Mutating a minibinder against an archaeal phosphohydrolase

The starting design is an 84-residue minibinder that lays two helices against a mostly helical target, a phosphohydrolase (possibly just one domain) from Candidatus Bathyarchaeota archaeon. All structures and effects described here come from computer prediction, not measurement, and real binding may differ.

Target: MSDADKLDAMGAVGIYRAAQYSVEHERPPKEFINHFHEKLLKLKDILYTVEAKKLAEKRHKFMLNYLDQIGKELKGLS

Starting design: SSSSSDDASDSDDARRRRIRREWLRLLERMHSIAKRWYDAVKAKKDASGDDDDDDDDTDDILRQLELAIRLSRRMMKYLRRMMS

This is the structural model for those sequences.
Amino acid sequence: MSDADKLDAMGAVGIYRAAQYSVEHERPPKEFINHFHEKLLKLKDILYTVEAKKLAEKRHKFMLNYLDQIGKELKGLS
Amino acid sequence: SSSSSDDASDSDDARRRRIRREWLRLLERMHSIAKRWYDAVKAKKDASGDDDDDDDDTDDILRQLELAIRLSRRMMKYLRRMMS
């Protein structure tokens, strides 16, 4: 619930924690990807400090680039 | 294989196995992307490394990619056990 805990959940940990939850609840990967894109939009609302936002922007960018590449490869499957 | 068309419960099992196969394919791609990105970023850092522009952004990216490699591998292992 602290900003530090929320920052730790960003980046690769956040992606894979959500993926593990989706696997355990038998959600298809496509639903996971759509849901995670929506959740990323909300992460900005839960961070209040300027320094937490700066660090979060780097990890947020990583998550977006990673998920975008995943989406491209799922589409092309090449 | 075809275990059987008993009831709805077998149909649910078939659906669960299909979802798990789809997850394995997705995780294999995620793992592959993370390894390729890690290798590219690491090579670029090593090429400039002696003079040390130790870039905190590059180190964080490598740390994130290393986590992605480890976590994807762990999840694939978990799924393979659940399927065998």

The binder's first helix runs from the target's loop at Glu26 to Pro28 across to Tyr66, Ile70 and Glu73. Its second helix passes the target's Lys58, Arg59 and Phe62, then Tyr16 and Val23. Each mutant is compared with the working design, the best one so far.

1. Would you keep or drop R36A, which replaces a first-helix arginine that forms a salt bridge with the target's Glu73?

Prediction: Either way; binding hardly shifts, and the working design stays as it is. Ala36 makes no lasting contact with the target, which suggests that this bridge is dispensable.

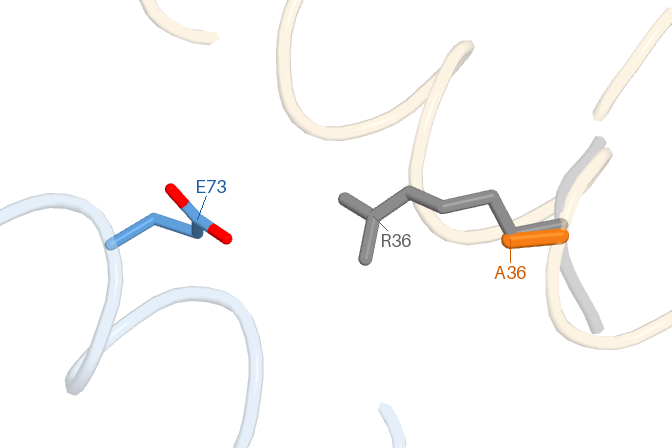
R36A beside the target's Glu73, with the old side chain gray, the new one orange and target residues blue. Each close-up shows one of several predicted models, with close polar atoms joined by dashes; the description keeps to bonds found in a majority of the models.

2. Quick sanity check on L65G, where the second-helix leucine rests against the target's Phe62: gain, loss, or wash?

Prediction: A wash, so Leu65 stays. Glycine only grazes Phe62, but the binder's Trp37 now reaches that ring and may compensate.

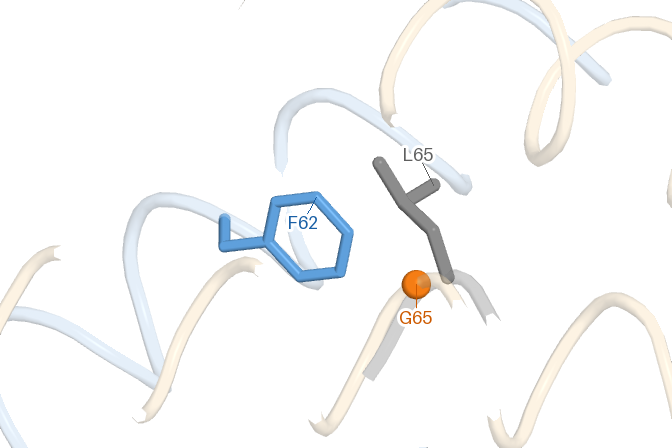
L65G and the target's Phe62.

3. Asp60, on the binder's second helix, forms a salt bridge with the target's Arg59. Does D60E weaken binding?

Prediction: No, it strengthens it, and this mutant becomes the working design. Glu60 keeps the bridge and also touches the target's Leu55. Its extra methylene probably lets it add nonpolar contact while still pairing its charge.

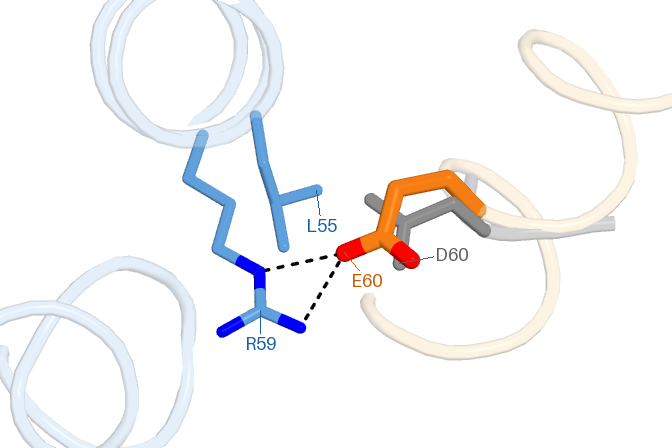
D60E with the target's Leu55 and Arg59.

4. Would you keep or drop I19K/E22R/L79V? The binder's Ile19 lies against the target's Glu26 and Pro28, Glu22 against Pro29, and Leu79 against Val23.

Prediction: Either way; binding is about level, and none is carried forward. Lys19 and Arg22 only brush the target, while Val79 still meets Val23. The binder's Arg16 loses its bridge to Glu26, but its Tyr78 gains a hydrogen bond to the target's Glu24, so losses and gains may cancel.

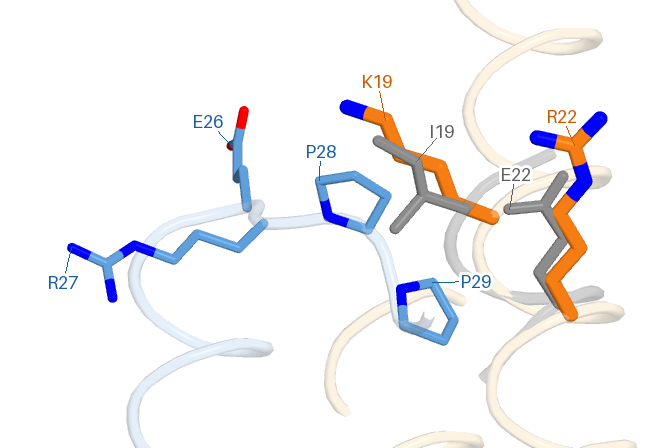
I19K/E22R beside the target's Glu26, Arg27, Pro28 and Pro29.

5. Gain, loss, or wash for L26F/I61L/M75L? The binder's Leu26 touches the target's Pro29 and Leu74, Ile61 has no stable contact, and Met75 covers Ala19, Gln20 and Val23.

Prediction: A gain, and all three mutations join the working design. Phe26 keeps the old contacts and adds the target's Phe32, Ile33 and Ile70. Leu61 reaches Phe62, while Leu75 gives up Val23. Fuller coverage of nonpolar surface is a likely reason, though this mutant cannot apportion the credit.

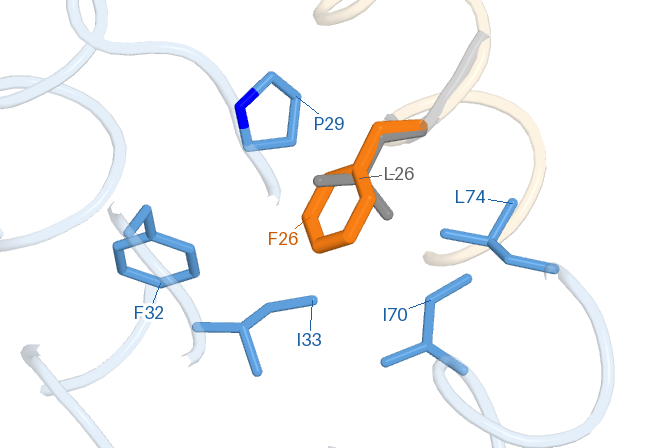
L26F among the target's Pro29, Phe32, Ile33, Ile70 and Leu74.

6. Ala34, on the binder's first helix, sits against the target's Tyr66. Does A34W weaken binding?

Prediction: Yes, severely, so Ala34 stays. Trp34 still touches Tyr66, but the hydrogen bond from the binder's Met30 backbone to that tyrosine is lost, as are its Arg29 contacts with the target's Ile70 and Glu73. The bulky ring probably keeps the helix from seating closely.

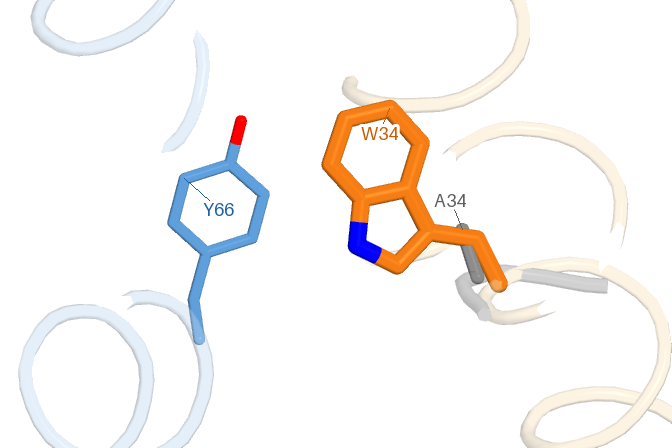
A34W and the target's Tyr66.

7. Would you keep or drop Q64L? The binder's Gln64 hydrogen-bonds to the backbone of the target's Ala12 and lies against Arg59 and Phe62.

Prediction: Drop it; binding suffers badly. Leu64 keeps only Phe62, and the binder's nearby Glu60 slips off the target's Leu55 and Lys58. A leucine side chain cannot hydrogen-bond, so the second helix probably loses an anchor.

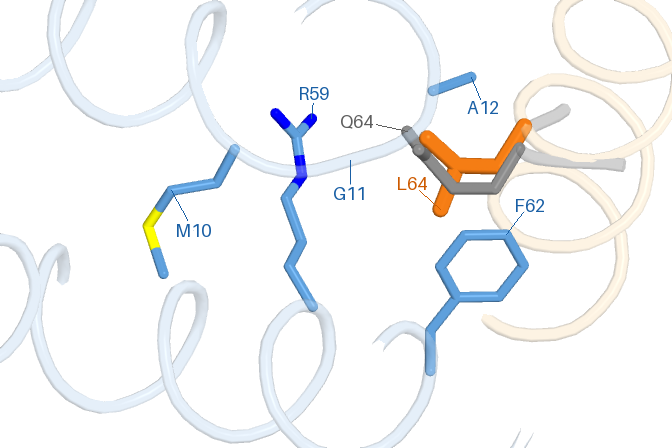
Q64L near the target's Ala12, Arg59 and Phe62.

8. Quick check on M30V/D56V/L75Y: gain, loss, or wash? The binder's Met30 contacts the target's Tyr66 and Ile70, Asp56 grazes Lys58, and Leu75 meets Ala19 and Gln20.

Prediction: A large loss, and the mutant is discarded. Val30 keeps the old contacts and adds the target's Tyr16, Val56 still grazes Lys58, and Tyr75 trades Ala19 for Val23. The binder's Arg29 loses Ile70 and its bridge to Glu73, hinting at a shifted first helix, but no single mutation can be blamed.

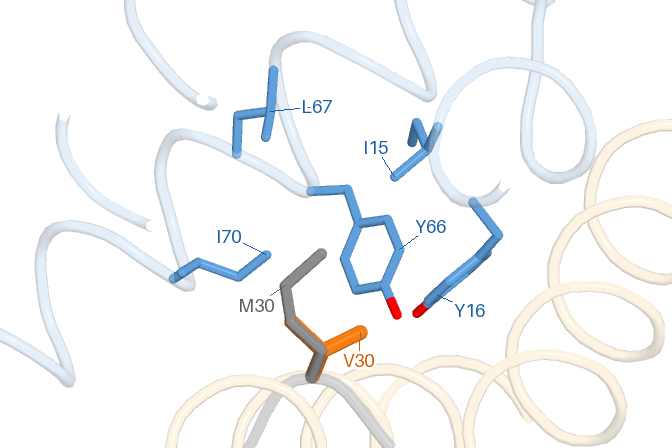
M30V among the target's Ile15, Tyr16, Tyr66, Leu67 and Ile70.

9. The binder's Ile33 nestles among the target's Tyr66, Gln69, Ile70 and Glu73. Does I33R weaken binding?

Prediction: Yes, sharply, so Ile33 stays. Arg33 touches Gln69 and bridges to Glu73 but leaves Tyr66 and Ile70, while the binder's Arg29 and Arg36 lose contacts with Glu73. The new charge pair seems to displace existing interactions at the cost of hydrophobic packing.

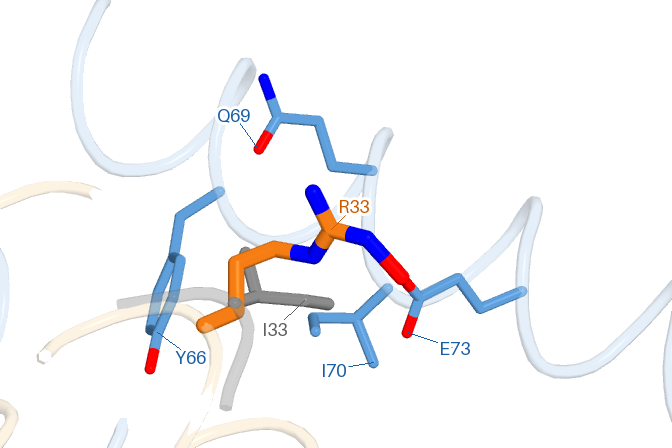
I33R with the target's Tyr66, Gln69, Ile70 and Glu73.

10. Would you keep or drop F26I, given that the binder's Phe26 spans the target's Pro29, Phe32, Ile33, Ile70 and Leu74?

Prediction: Drop it; binding suffers. Ile26 reaches only Pro29 and Leu74, as the original leucine did. The smaller side chain apparently underfills this hydrophobic patch, which supports a role for Phe26 in the earlier gain.

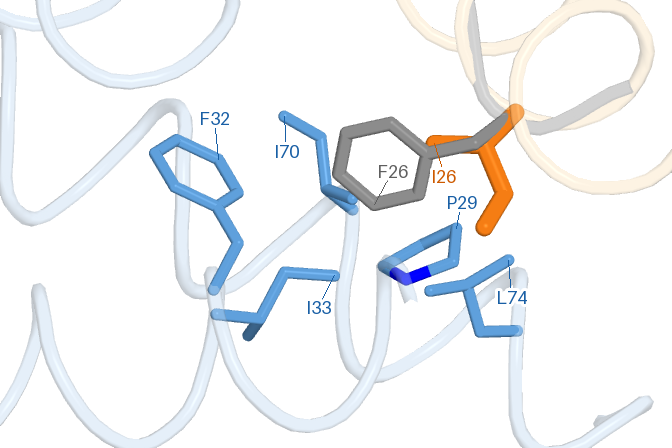
F26I among the target's Pro29, Phe32, Ile33, Ile70 and Leu74.

11. Is D56N, at a binder aspartate that only skims the target's Lys58, a gain, a loss, or a wash?

Prediction: A wash, and Asp56 stays. Asn56 is just as loosely engaged, so the negative charge seems to matter little here.

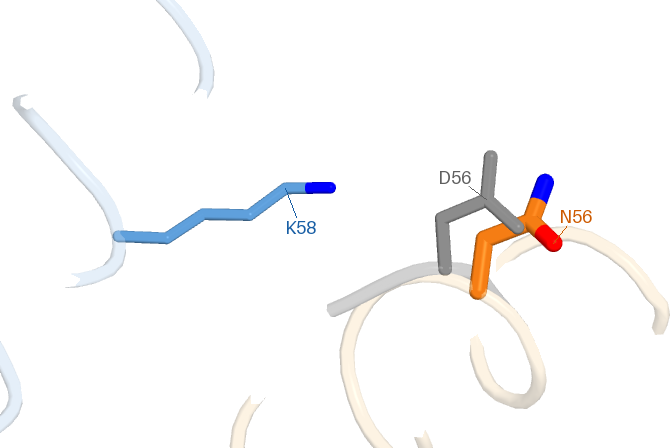
D56N and the target's Lys58.

12. The binder's Met30 lies against the target's Tyr66 and Ile70, Leu61 against Phe62, and Leu79 against Val23. Does M30D/L61I/L79M weaken binding?

Prediction: Yes, greatly, and none is kept. Asp30 hydrogen-bonds to the target's Tyr16 and Tyr66 but loses Ile70. Ile61 scarcely reaches Phe62, and Met79 holds on to Val23. Placing a charge in nonpolar surroundings is a plausible cost, though the other mutations may contribute.

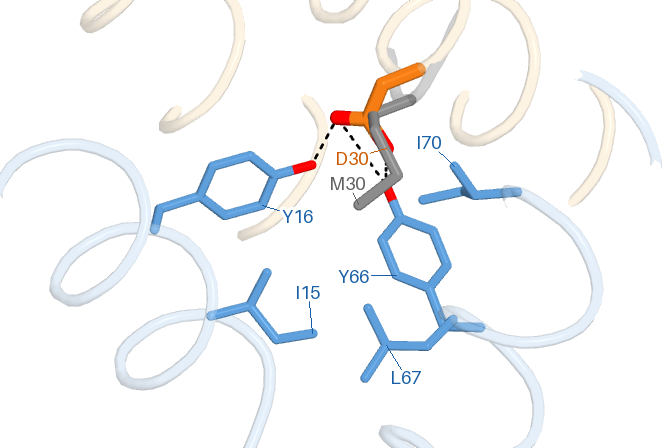
M30D among the target's Ile15, Tyr16, Tyr66, Leu67 and Ile70.

13. Would you keep or drop L75P, which replaces a second-helix leucine touching the target's Ala19 and Gln20?

Prediction: Either way; binding is little changed, and Leu75 stays. Pro75 has no persistent target contact, and proline usually strains a helix. New contacts may offset this: the binder's Arg20 bridges to the target's Glu26, and its Tyr78 meets Val23.

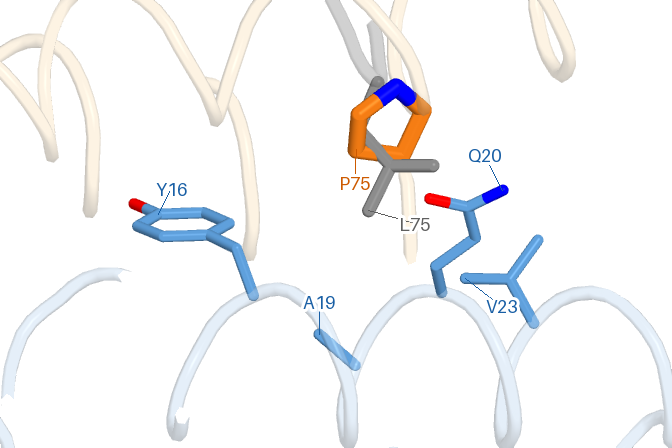
L75P near the target's Tyr16, Ala19, Gln20 and Val23.

14. Quick sanity check on F26W/R36Y/L71F: gain, loss, or wash? The binder's Phe26 fills the patch around the target's Phe32, Arg36 bridges to Glu73, and Leu71 touches Val13 and Tyr16.

Prediction: A loss, so the working design stands. Trp26 misses Phe32, Tyr36 makes no lasting contact, and Phe71 keeps the leucine's partners. Since R36A was tolerated, the lost bridge is an unlikely cause. One of the larger rings may fit poorly, but none is tested alone.

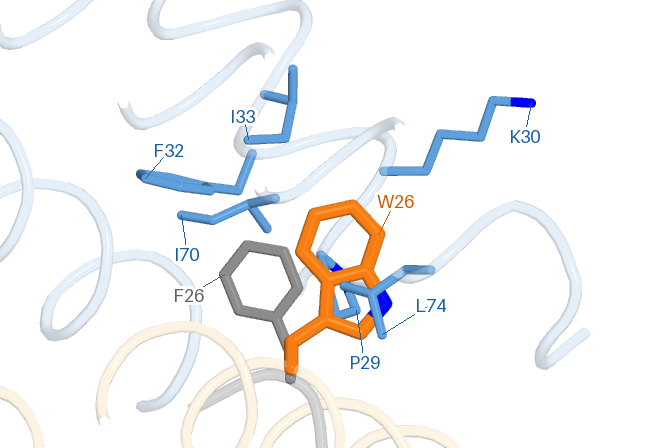
F26W among the target's Pro29, Phe32, Ile33, Ile70 and Leu74.

15. The binder's Arg16 lies along the target's Glu26 and forms a salt bridge with it. Does R16Q weaken binding?

Prediction: No, binding looks unaffected, and Arg16 stays. Gln16 remains against Glu26 and hydrogen-bonds to it, so a neutral polar partner appears sufficient.

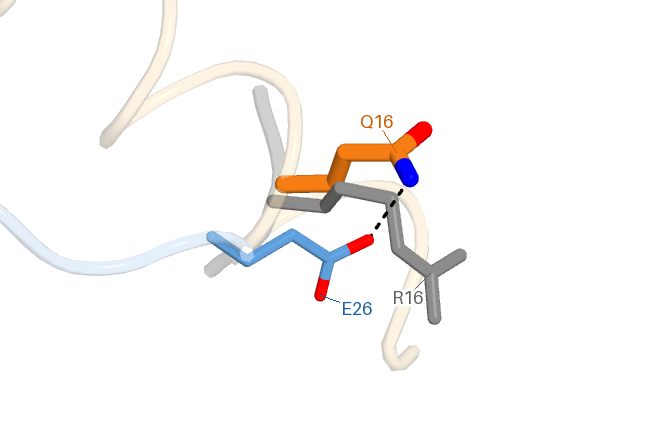
R16Q and the target's Glu26.

16. Would you keep or drop W23R? The binder's Trp23 sits among the target's Ala19, Ser22, Val23, Pro28, Pro29 and Phe32, and hydrogen-bonds to the Arg27 backbone.

Prediction: Drop it; binding weakens. Arg23 hydrogen-bonds to the backbone of the target's Glu26 and Arg27 but abandons the other contacts. Polar bonds to the loop apparently cannot replace a broad ring filling this largely nonpolar pocket.

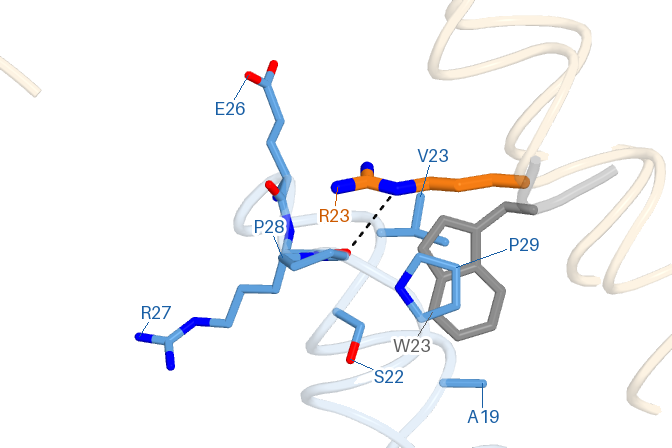
W23R with the target's Ala19, Ser22, Val23 and Glu26 through Pro29.

17. Gain, loss, or wash for Q64K, replacing the binder glutamine that bonds to the target's Ala12 backbone and touches Arg59 and Phe62?

Prediction: A large loss, so Gln64 stays. Lys64 loses the hydrogen bond and brings a positive charge close to Arg59. Repulsion may add to the damage, but Q64L also did badly, pointing to the missing bond as a shared cause.

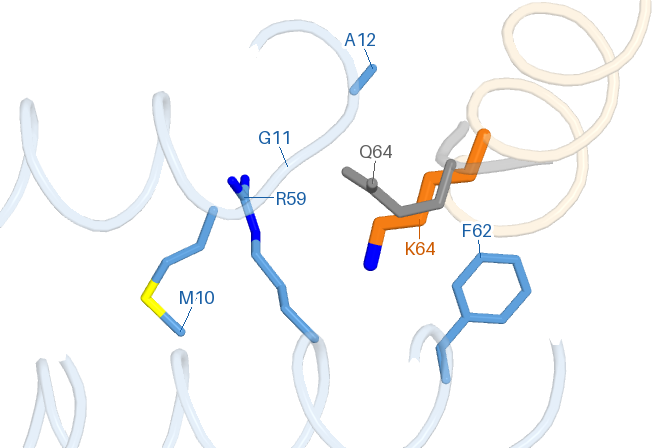
Q64K near the target's Ala12, Arg59 and Phe62.

The best design overall carries L26F/D60E/I61L/M75L. It is predicted to bind far better than the starting design, with a confidently modelled interface.

Final design: SSSSSDDASDSDDARRRRIRREWLRFLERMHSIAKRWYDAVKAKKDASGDDDDDDDDTDELLRQLELAIRLSRRLMKYLRRMMS

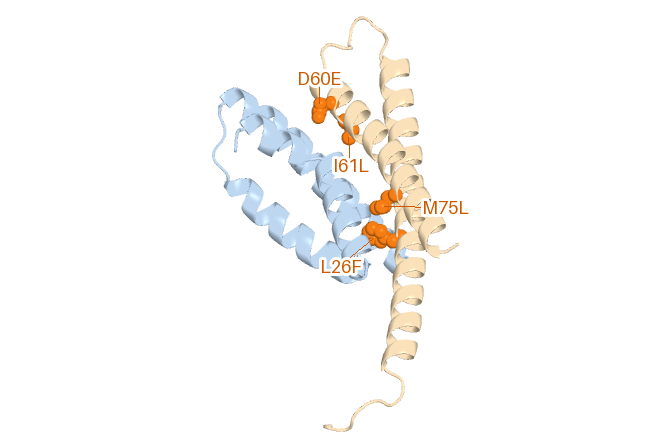
The final complex, with the target pale blue, the binder pale orange and side chains that differ from the start shown as orange spheres.

What does this target want from a binder? On the first helix, the predictions favor close hydrophobic packing: tryptophan at binder position 23 beside the target's loop, phenylalanine at 26 reaching the target's Phe32 and Ile70, and isoleucine at 33 and a small alanine at 34 against Tyr66. Methionine is the safest choice at 30, although its replacements appear only in combination with other mutations.

On the second helix, they favor glutamine at 64, bonded to the target's Ala12 backbone, and glutamate at 60, touching Leu55 while pairing with Arg59. Binder positions 16, 36, 56, 65 and 75 each tolerate the single mutation tried there. The predictions argue against arginine at 23 or 33, a smaller side chain at 26, bulk at 34, and leucine or lysine at 64.